Biochemist: The target is the chemotaxis protein CheY from Desulfobacterales, or possibly one domain of it, and the binder is a nanobody.

Target sequence: MKRILFVDDDKTAHPLLKAMFPDWQILSAYTGLEALEVLEKEYGLIVITDVHMPKMDGIKLLKAIREKHPMVQVIVLSATDQSQVLLEAYKAGANDFISKPFEREEVIEAINNTKRKIDRWEQAMGNLHEKKGKCW

Starting nanobody: QVQLQESGGGLVQAGGSLRLSCAASGSTIEDLIVGWYRQAPGKQREFVAISFGKRKYLAGSVKGRFTISRDNAKNTVYLQMNSLEPEDTAVYYCNVFKDEEFYWGQGTQVTVSA

The predicted pose of the binder on its target:
Amino acid sequence: MKRILFVDDDKTAHPLLKAMFPDWQILSAYTGLEALEVLEKEYGLIVITDVHMPKMDGIKLLKAIREKHPMVQVIVLSATDQSQVLLEAYKAGANDFISKPFEREEVIEAINNTKRKIDRWEQAMGNLHEKKGKCW
Amino acid sequence: QVQLQESGGGLVQAGGSLRLSCAASGSTIEDLIVGWYRQAPGKQREFVAISFGKRKYLAGSVKGRFTISRDNAKNTVYLQMNSLEPEDTAVYYCNVFKDEEFYWGQGTQVTVSA
């Protein structure tokens, strides 16, 4: 089962994403600050965040996540004609991106690729220490 | 509490058509997200179609062949399935999303023979 933190100030996007993935656990945050509060209490989440949000935008959120929760994987939602935003997200350490308006298949691909990469890292770290390998 | 009943499944030859119905009771569904999903043997359940207001979202594998529609007077959602292929064989489920919960029907079997 996938565990997702979806961060978007558009209230209609949340039930739509949940309906596309009724078997996933999708937690909602409507601001970047709210997302950080969720991440203090919840583990094992992949974050999907819109870029344009009031108060704390998705790039600022990504940078804050990298400082406080370095193993949390972050996927950015962006319009396809915003190449400078994508470059900023890439530089800030985004794990992938999804084009808006999002399609179910694109979300699946981004999530699966992101999970495959982090699982490899977790496996490698566990093998090096030969003890419980998941600290994050 | 919403109750859903699917109907319209059955056996059909490849290239044929079926219309599935999802009748709701216990709540009106006009303003709710309603979805169709399917599960083939040995596979995870997959998304087929969603109706949300006037917007419709279909899985890539069924675009151009399937259509989702509503009859709000009958509190019913339909899935029109055309140009059926053996790969469309599955149990088809409808659901609604209300009050942060999904309500599921029992499913209806669709079998497409070569």

What is the site like?

Structural biologist: Numbering each chain sequentially, the target offers a largely nonpolar helical patch of Thr12, Pro15, Leu16, Ala19 and Met20, followed by Pro22 in a loop. Its charged Lys18, Asp23, Arg104 and Glu105 lie nearby. Every structure and every effect on binding here comes from computation, not experiment.

Biochemist: What do Ile33Pro in CDR1 and Phe102His in CDR3 do?

Structural biologist: The design is predicted to bind much better and becomes the running best, the base for the next step. Pro33 keeps isoleucine's contact with target Pro15 and adds Ala19. The smaller His102 holds target Pro22 but gives up Lys18 and Ala19, against which binder Glu100 and Phe97 now pack. Compact rings may let the helix settle closer, though neither substitution can be credited alone.

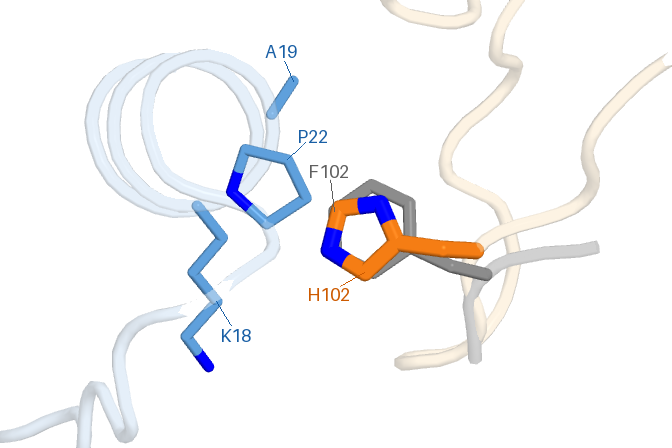
Phe102His, with the old side chain gray, the new one orange, and target Lys18, Ala19 and Pro22 blue. Dashes in these pictures mark polar contacts in a single prediction; the text follows the consensus of the predictions, so the two can differ.

Biochemist: And Ile50Pro with Ala59Ser, in CDR2?

Structural biologist: The modelled interaction gets much weaker, with no reliable placement of the binder. Ile50 had covered target Ala19 and Met20, while Ala59 only grazed Glu105. Proline may distort the strand supporting that packing.

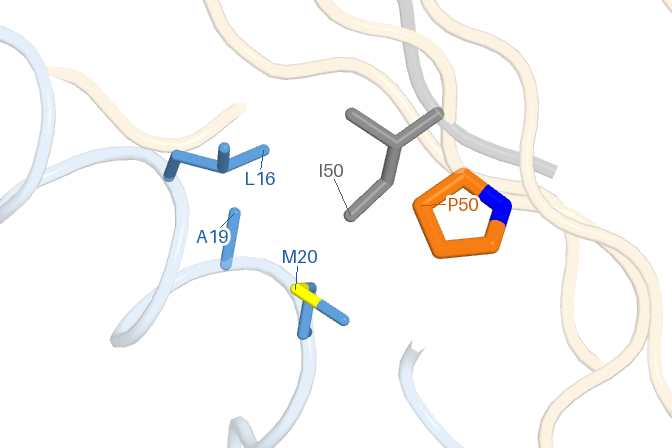
Ile50Pro beside target Leu16, Ala19 and Met20.

Biochemist: What about Val34Ala in CDR1 and Gly53Tyr in CDR2?

Structural biologist: This pair is predicted to bind better and is carried forward. Position 34 makes no lasting contact either way, and Tyr53 just brushes target Thr12. The benefit may be indirect, since binder Arg55 gains packing against target Leu16, and His102 against Ala19.

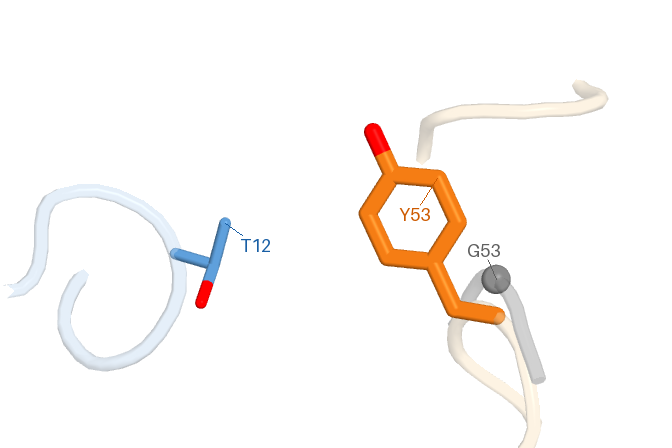
Gly53Tyr with target Thr12.

Biochemist: How do Pro33Ala and, in CDR2, Phe52Asn fare?

Structural biologist: Predicted binding is much worse. Together the two rings had covered target Thr12, Pro15, Leu16 and Ala19, whereas their smaller replacements reach only Leu16. New contacts elsewhere, including a salt bridge from binder Lys54 to target Asp10, apparently cannot compensate.

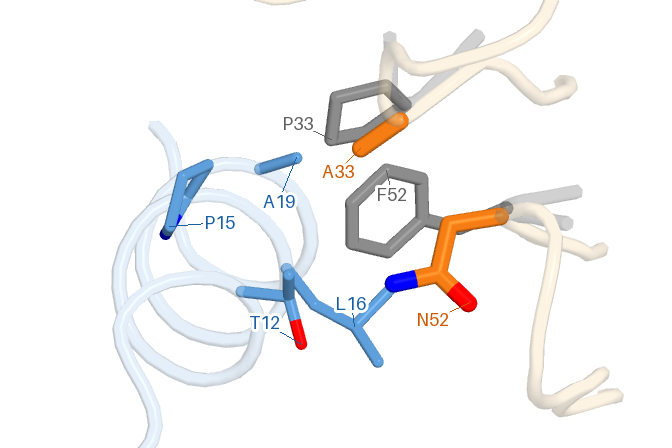
Phe52Asn and Pro33Ala with target Thr12, Pro15, Leu16 and Ala19.

Biochemist: Ile50Val with His102Leu?

Structural biologist: The modelled interaction is far weaker, and no dependable complex emerges. Valine shortens the side chain facing target Ala19 and Met20. Leucine's side chain cannot make the hydrogen bond that His102 by now forms with the target's Lys18 backbone. Either could matter.

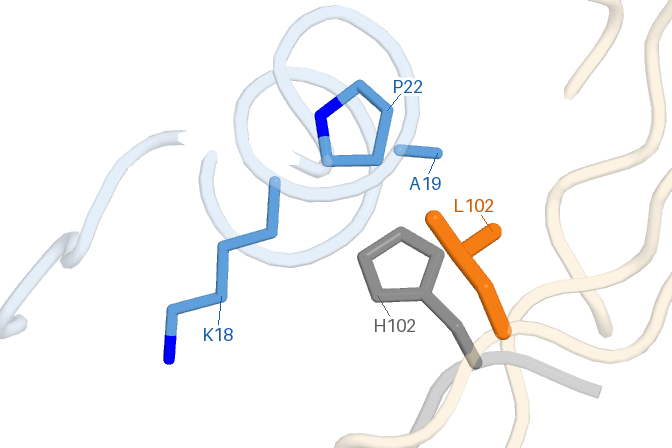
His102Leu near target Lys18, Ala19 and Pro22.

Biochemist: What follows from Phe52Tyr and Leu58Pro, both in CDR2?

Structural biologist: The modelled interaction gets stronger, giving a new running best. Tyr52 still packs against target Thr12 and Leu16, though no longer Pro15, and hydrogen-bonds to the Thr12 backbone, plausibly through its added hydroxyl. Pro58 comes just within reach of target Glu105. Binder Tyr53 settles against Thr12, while Arg55 leaves Leu16.

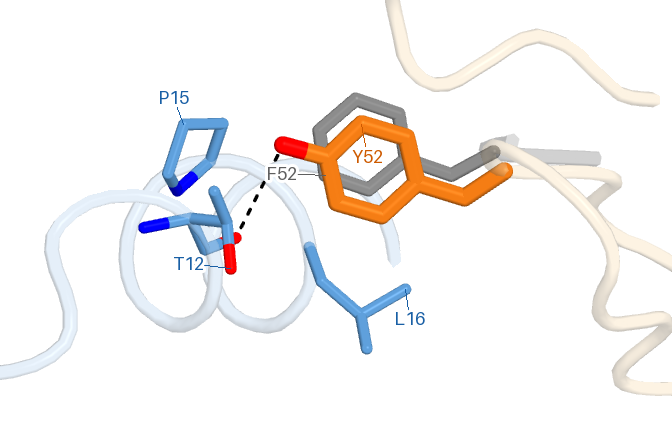
Phe52Tyr with target Thr12, Pro15 and Leu16.

Biochemist: And Tyr52Ile with Arg55Val, in the same loop?

Structural biologist: That variant is predicted to bind much worse. Ile52 loses tyrosine's packing and hydrogen bond, Val55 loses arginine's faint touch on target Pro101, and binder Tyr53 slips off Thr12. The shorter, branched side chains probably cannot span the gap.

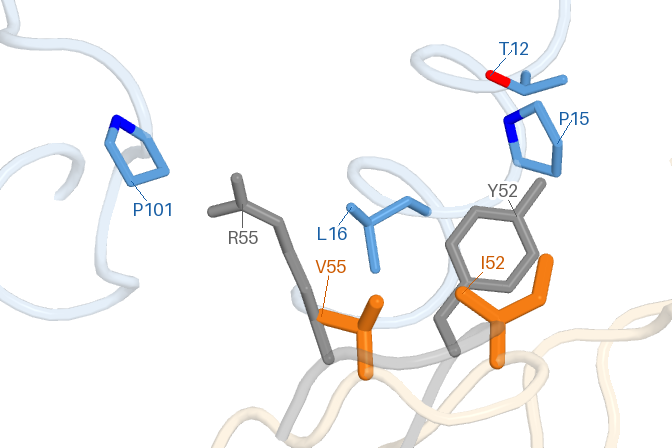
Tyr52Ile and Arg55Val with target Thr12, Pro15, Leu16 and Pro101.

Biochemist: What of Tyr57Pro in CDR2 and Asn95Asp in CDR3?

Structural biologist: Predicted binding gets worse. Pro57 abandons tyrosine's packing against target Leu16 and Met20, and Asp95 merely skims Ala19. Hydrogen bonds from binder Tyr52 and Gly60 also disappear, suggesting that CDR2 shifts, although its Lys54 and Arg55 gain packing.

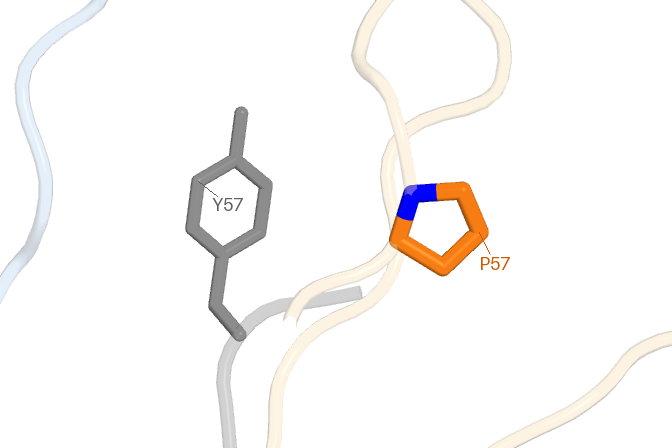
Tyr57Pro, with the old binder laid onto the new pose.

Biochemist: Ile50Phe with Arg55Met?

Structural biologist: This step greatly weakens the modelled interaction. Phe50 keeps target Ala19 but loses Met20, so a larger ring seems to fit poorly there. Met55 makes no steady contact, and binder Tyr53 no longer rests against target Thr12.

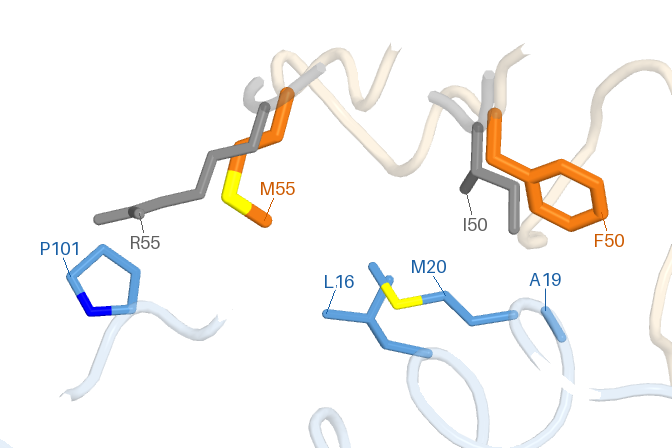
Ile50Phe and Arg55Met with target Leu16, Ala19, Met20 and Pro101.

Biochemist: Suppose Ile50Pro and Tyr57Ala come with Glu100Thr in CDR3?

Structural biologist: The design is predicted to bind far worse and has no trustworthy pose. It removes two side chains that pack against target Met20, plus the charge that pairs with Lys18. Their separate costs are unknown.

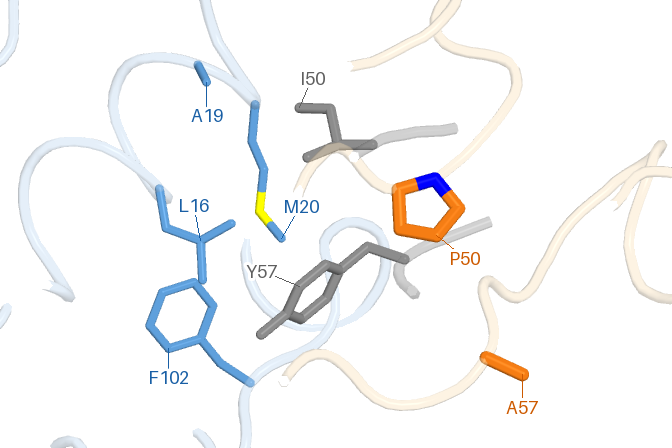
Tyr57Ala and Ile50Pro laid onto the earlier pose, with target Leu16, Ala19, Met20 and Phe102.

Biochemist: How about Pro33Phe and Ala59Tyr?

Structural biologist: The modelled interaction becomes much weaker. Phe33 adds target Leu16 to proline's contacts and Tyr59 reaches Arg104, but binder Tyr52 loses its whole hold on Thr12 and Leu16. The added bulk may displace it.

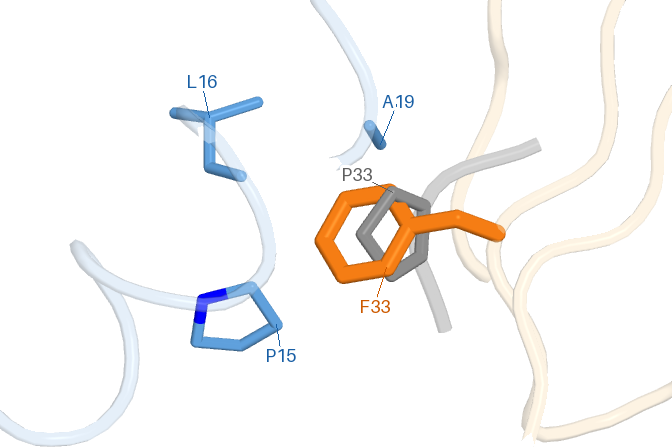
Pro33Phe beside target Pro15, Leu16 and Ala19.

Biochemist: And Phe97Glu with His102Val, in CDR3?

Structural biologist: Binding is predicted to be much worse, and the placement is uncertain. Phe97 had lain across target Pro15, Lys18 and Ala19, where burying a carboxylate is probably costly. Valine also removes histidine's hydrogen-bonding ring.

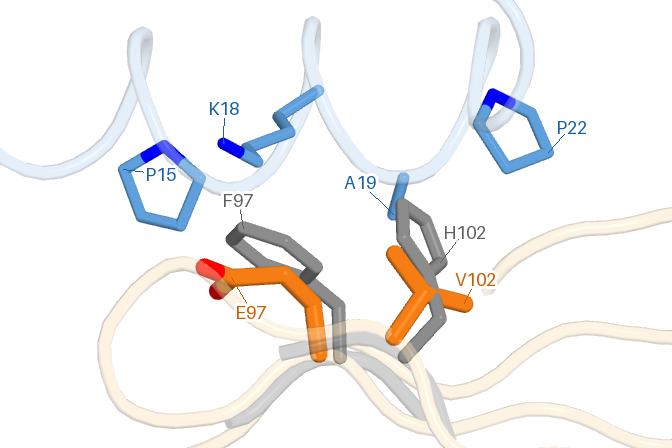
Phe97Glu and His102Val with target Pro15, Lys18, Ala19 and Pro22.

Biochemist: What happens with Tyr57Asp, Pro58Leu and Asn95His?

Structural biologist: The trio is predicted to bind better and becomes the running best. Asp57 keeps target Met20, gives up Leu16 and hydrogen-bonds to the Arg104 backbone. His95 packs against target Ala19, which asparagine did not, while the restored Leu58 makes no steady contact. Binder Arg55 now bonds to the backbone of target Phe102. Anchoring this second target segment, with Tyr52 regaining Pro15, may outweigh the loss of Tyr53's packing and the hydrogen bonds from binder Tyr52 and His102.

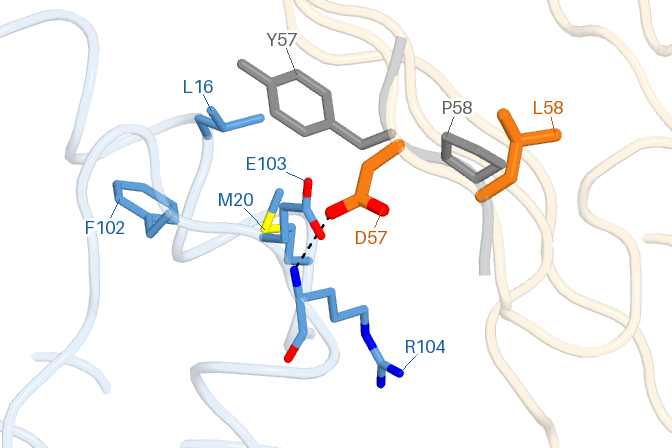
Tyr57Asp and Pro58Leu with target Leu16, Met20, Phe102, Glu103 and Arg104.

Biochemist: Tyr52Trp, Arg55Thr and Glu100Leu?

Structural biologist: Together they make the modelled interaction much weaker. Trp52 touches the same residues as tyrosine, but Thr55 loses the bond to target Phe102, and Leu100 the salt bridge to Lys18. Binder Asp57 also ends up near the like-charged target Glu103. These polar changes may explain the drop, despite a new salt bridge from binder Lys63 to Glu103.

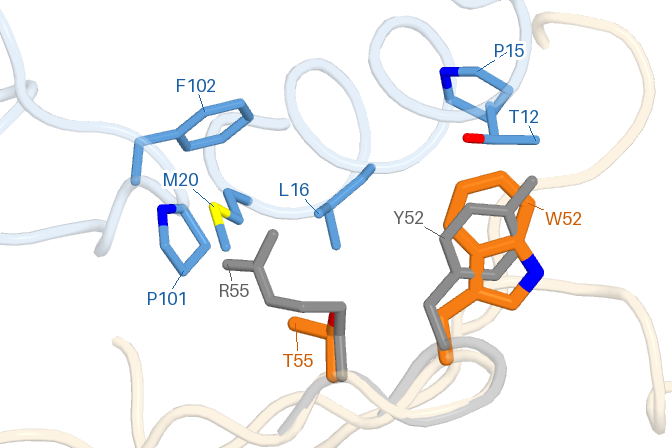
Tyr52Trp and Arg55Thr with target Thr12, Pro15, Leu16 and Phe102.

Biochemist: What do Tyr52Leu, Asp57Phe and His102Glu give?

Structural biologist: Much worse predicted binding, with no pose reliable enough to read. The rings that met target Pro15 and Pro22 are gone, as is the carboxylate facing the Arg104 backbone, so several causes are plausible.

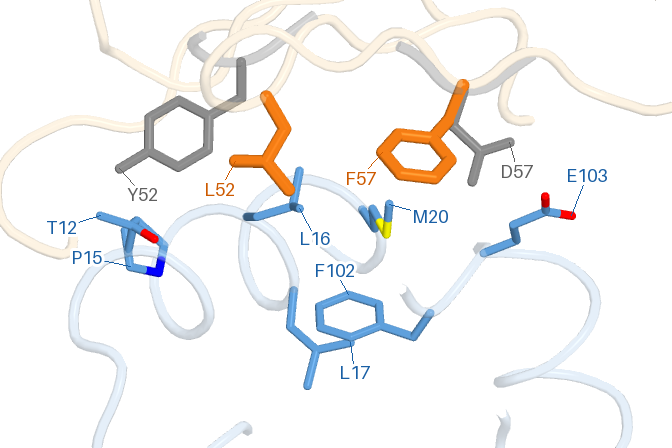
Asp57Phe and Tyr52Leu laid onto the earlier pose, with target Thr12, Pro15, Leu16 and Met20.

Biochemist: And Glu100Gln with His102Trp?

Structural biologist: The modelled interaction weakens sharply. Trp102 spreads beyond target Pro22 onto Lys18 and Ala19, but Gln100 reduces the Lys18 salt bridge to a hydrogen bond, and framework Tyr37 loses its bond to the target's Ala19 backbone. Extra packing seems a poor trade for those.

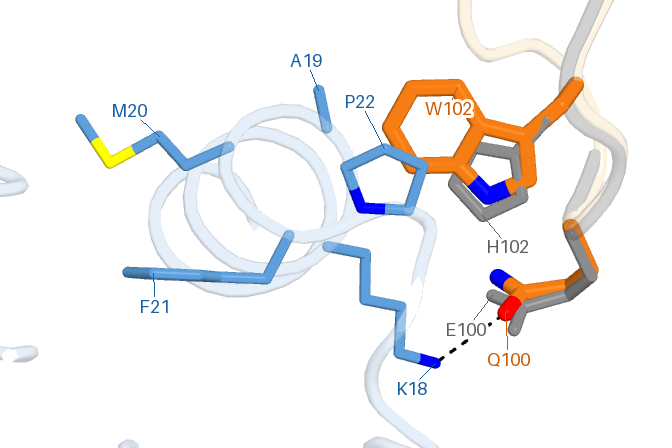
His102Trp and Glu100Gln with target Lys18, Ala19 and Pro22.

Biochemist: What about Pro33Arg, Tyr52Phe and His95Ile?

Structural biologist: This combination is predicted to bind much worse, without a convincing pose. Phe52 was tolerated earlier, which points tentatively to the other substitutions. Arginine brings a long, charged chain to where proline met target Pro15 and Ala19, and isoleucine replaces the ring against Ala19.

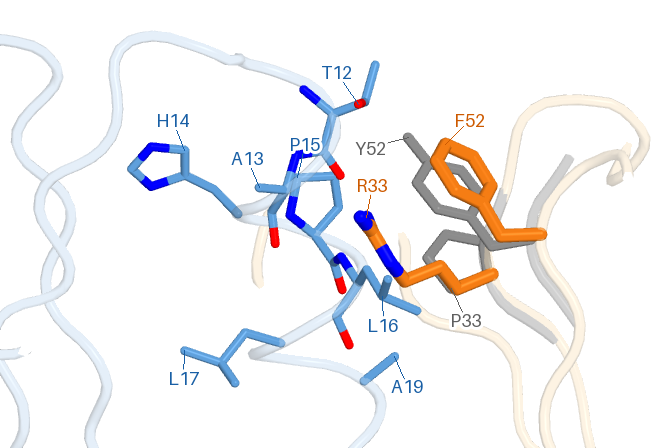
Pro33Arg and Tyr52Phe laid onto the earlier pose, with target Thr12, Pro15, Leu16 and Ala19.

Biochemist: Pro33Phe with Phe97Val?

Structural biologist: The modelled interaction is much weaker, and the binder's position is unresolved. Both original residues met target Pro15 and Ala19, and enlarging one while shrinking the other probably spoils that shared fit.

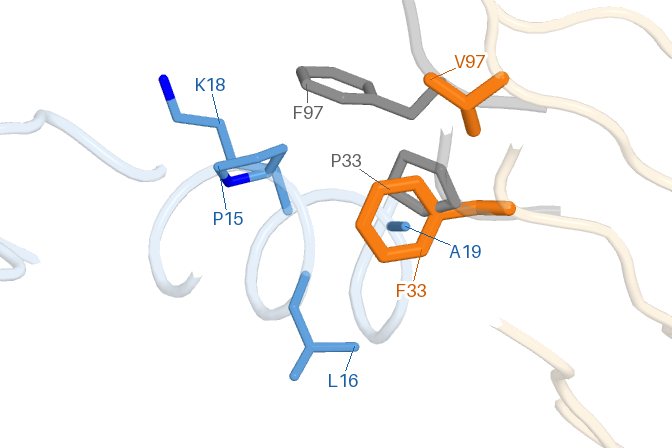
Pro33Phe and Phe97Val with target Pro15, Leu16, Lys18 and Ala19.

Biochemist: Which design comes out best overall?

Structural biologist: The one carrying Ile33Pro, Val34Ala, Phe52Tyr, Gly53Tyr, Tyr57Asp, Asn95His and Phe102His. It is predicted to bind much better than the start, with a confidently modelled interface.

Its sequence: QVQLQESGGGLVQAGGSLRLSCAASGSTIEDLPAGWYRQAPGKQREFVAISYYKRKDLAGSVKGRFTISRDNAKNTVYLQMNSLEPEDTAVYYCHVFKDEEHYWGQGTQVTVSA

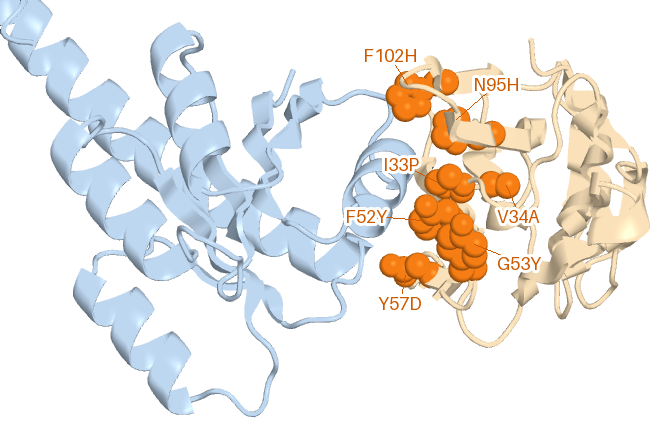
The whole final complex, target pale blue and binder pale orange, with side chains that differ from the start as orange spheres.

Biochemist: So what does this target want from a binder?

Structural biologist: The predictions favor closely fitted cover for the target helix from Thr12 to Met20: a compact proline at binder position 33, isoleucine at 50, tyrosine or phenylalanine at 52, histidine at 95 and phenylalanine at 97. Binder His102 and framework Trp104 add rings against target Pro22, and framework Phe47 lies against Arg104.

Around that core they favor salt bridges, from binder Glu100 to target Lys18 and binder Arg45 to target Asp23. They also favor hydrogen bonds from binder Tyr37, Arg55 and Asp57 to the target backbone, and from Gly60 to target Glu105.

Because the substitutions come in groups, preferences at single positions remain inferences. With that caution, the predictions argue against bulk or charge at 33, replacing Ile50, removing the rings at 52 or 97, and giving up the negative charge at 100.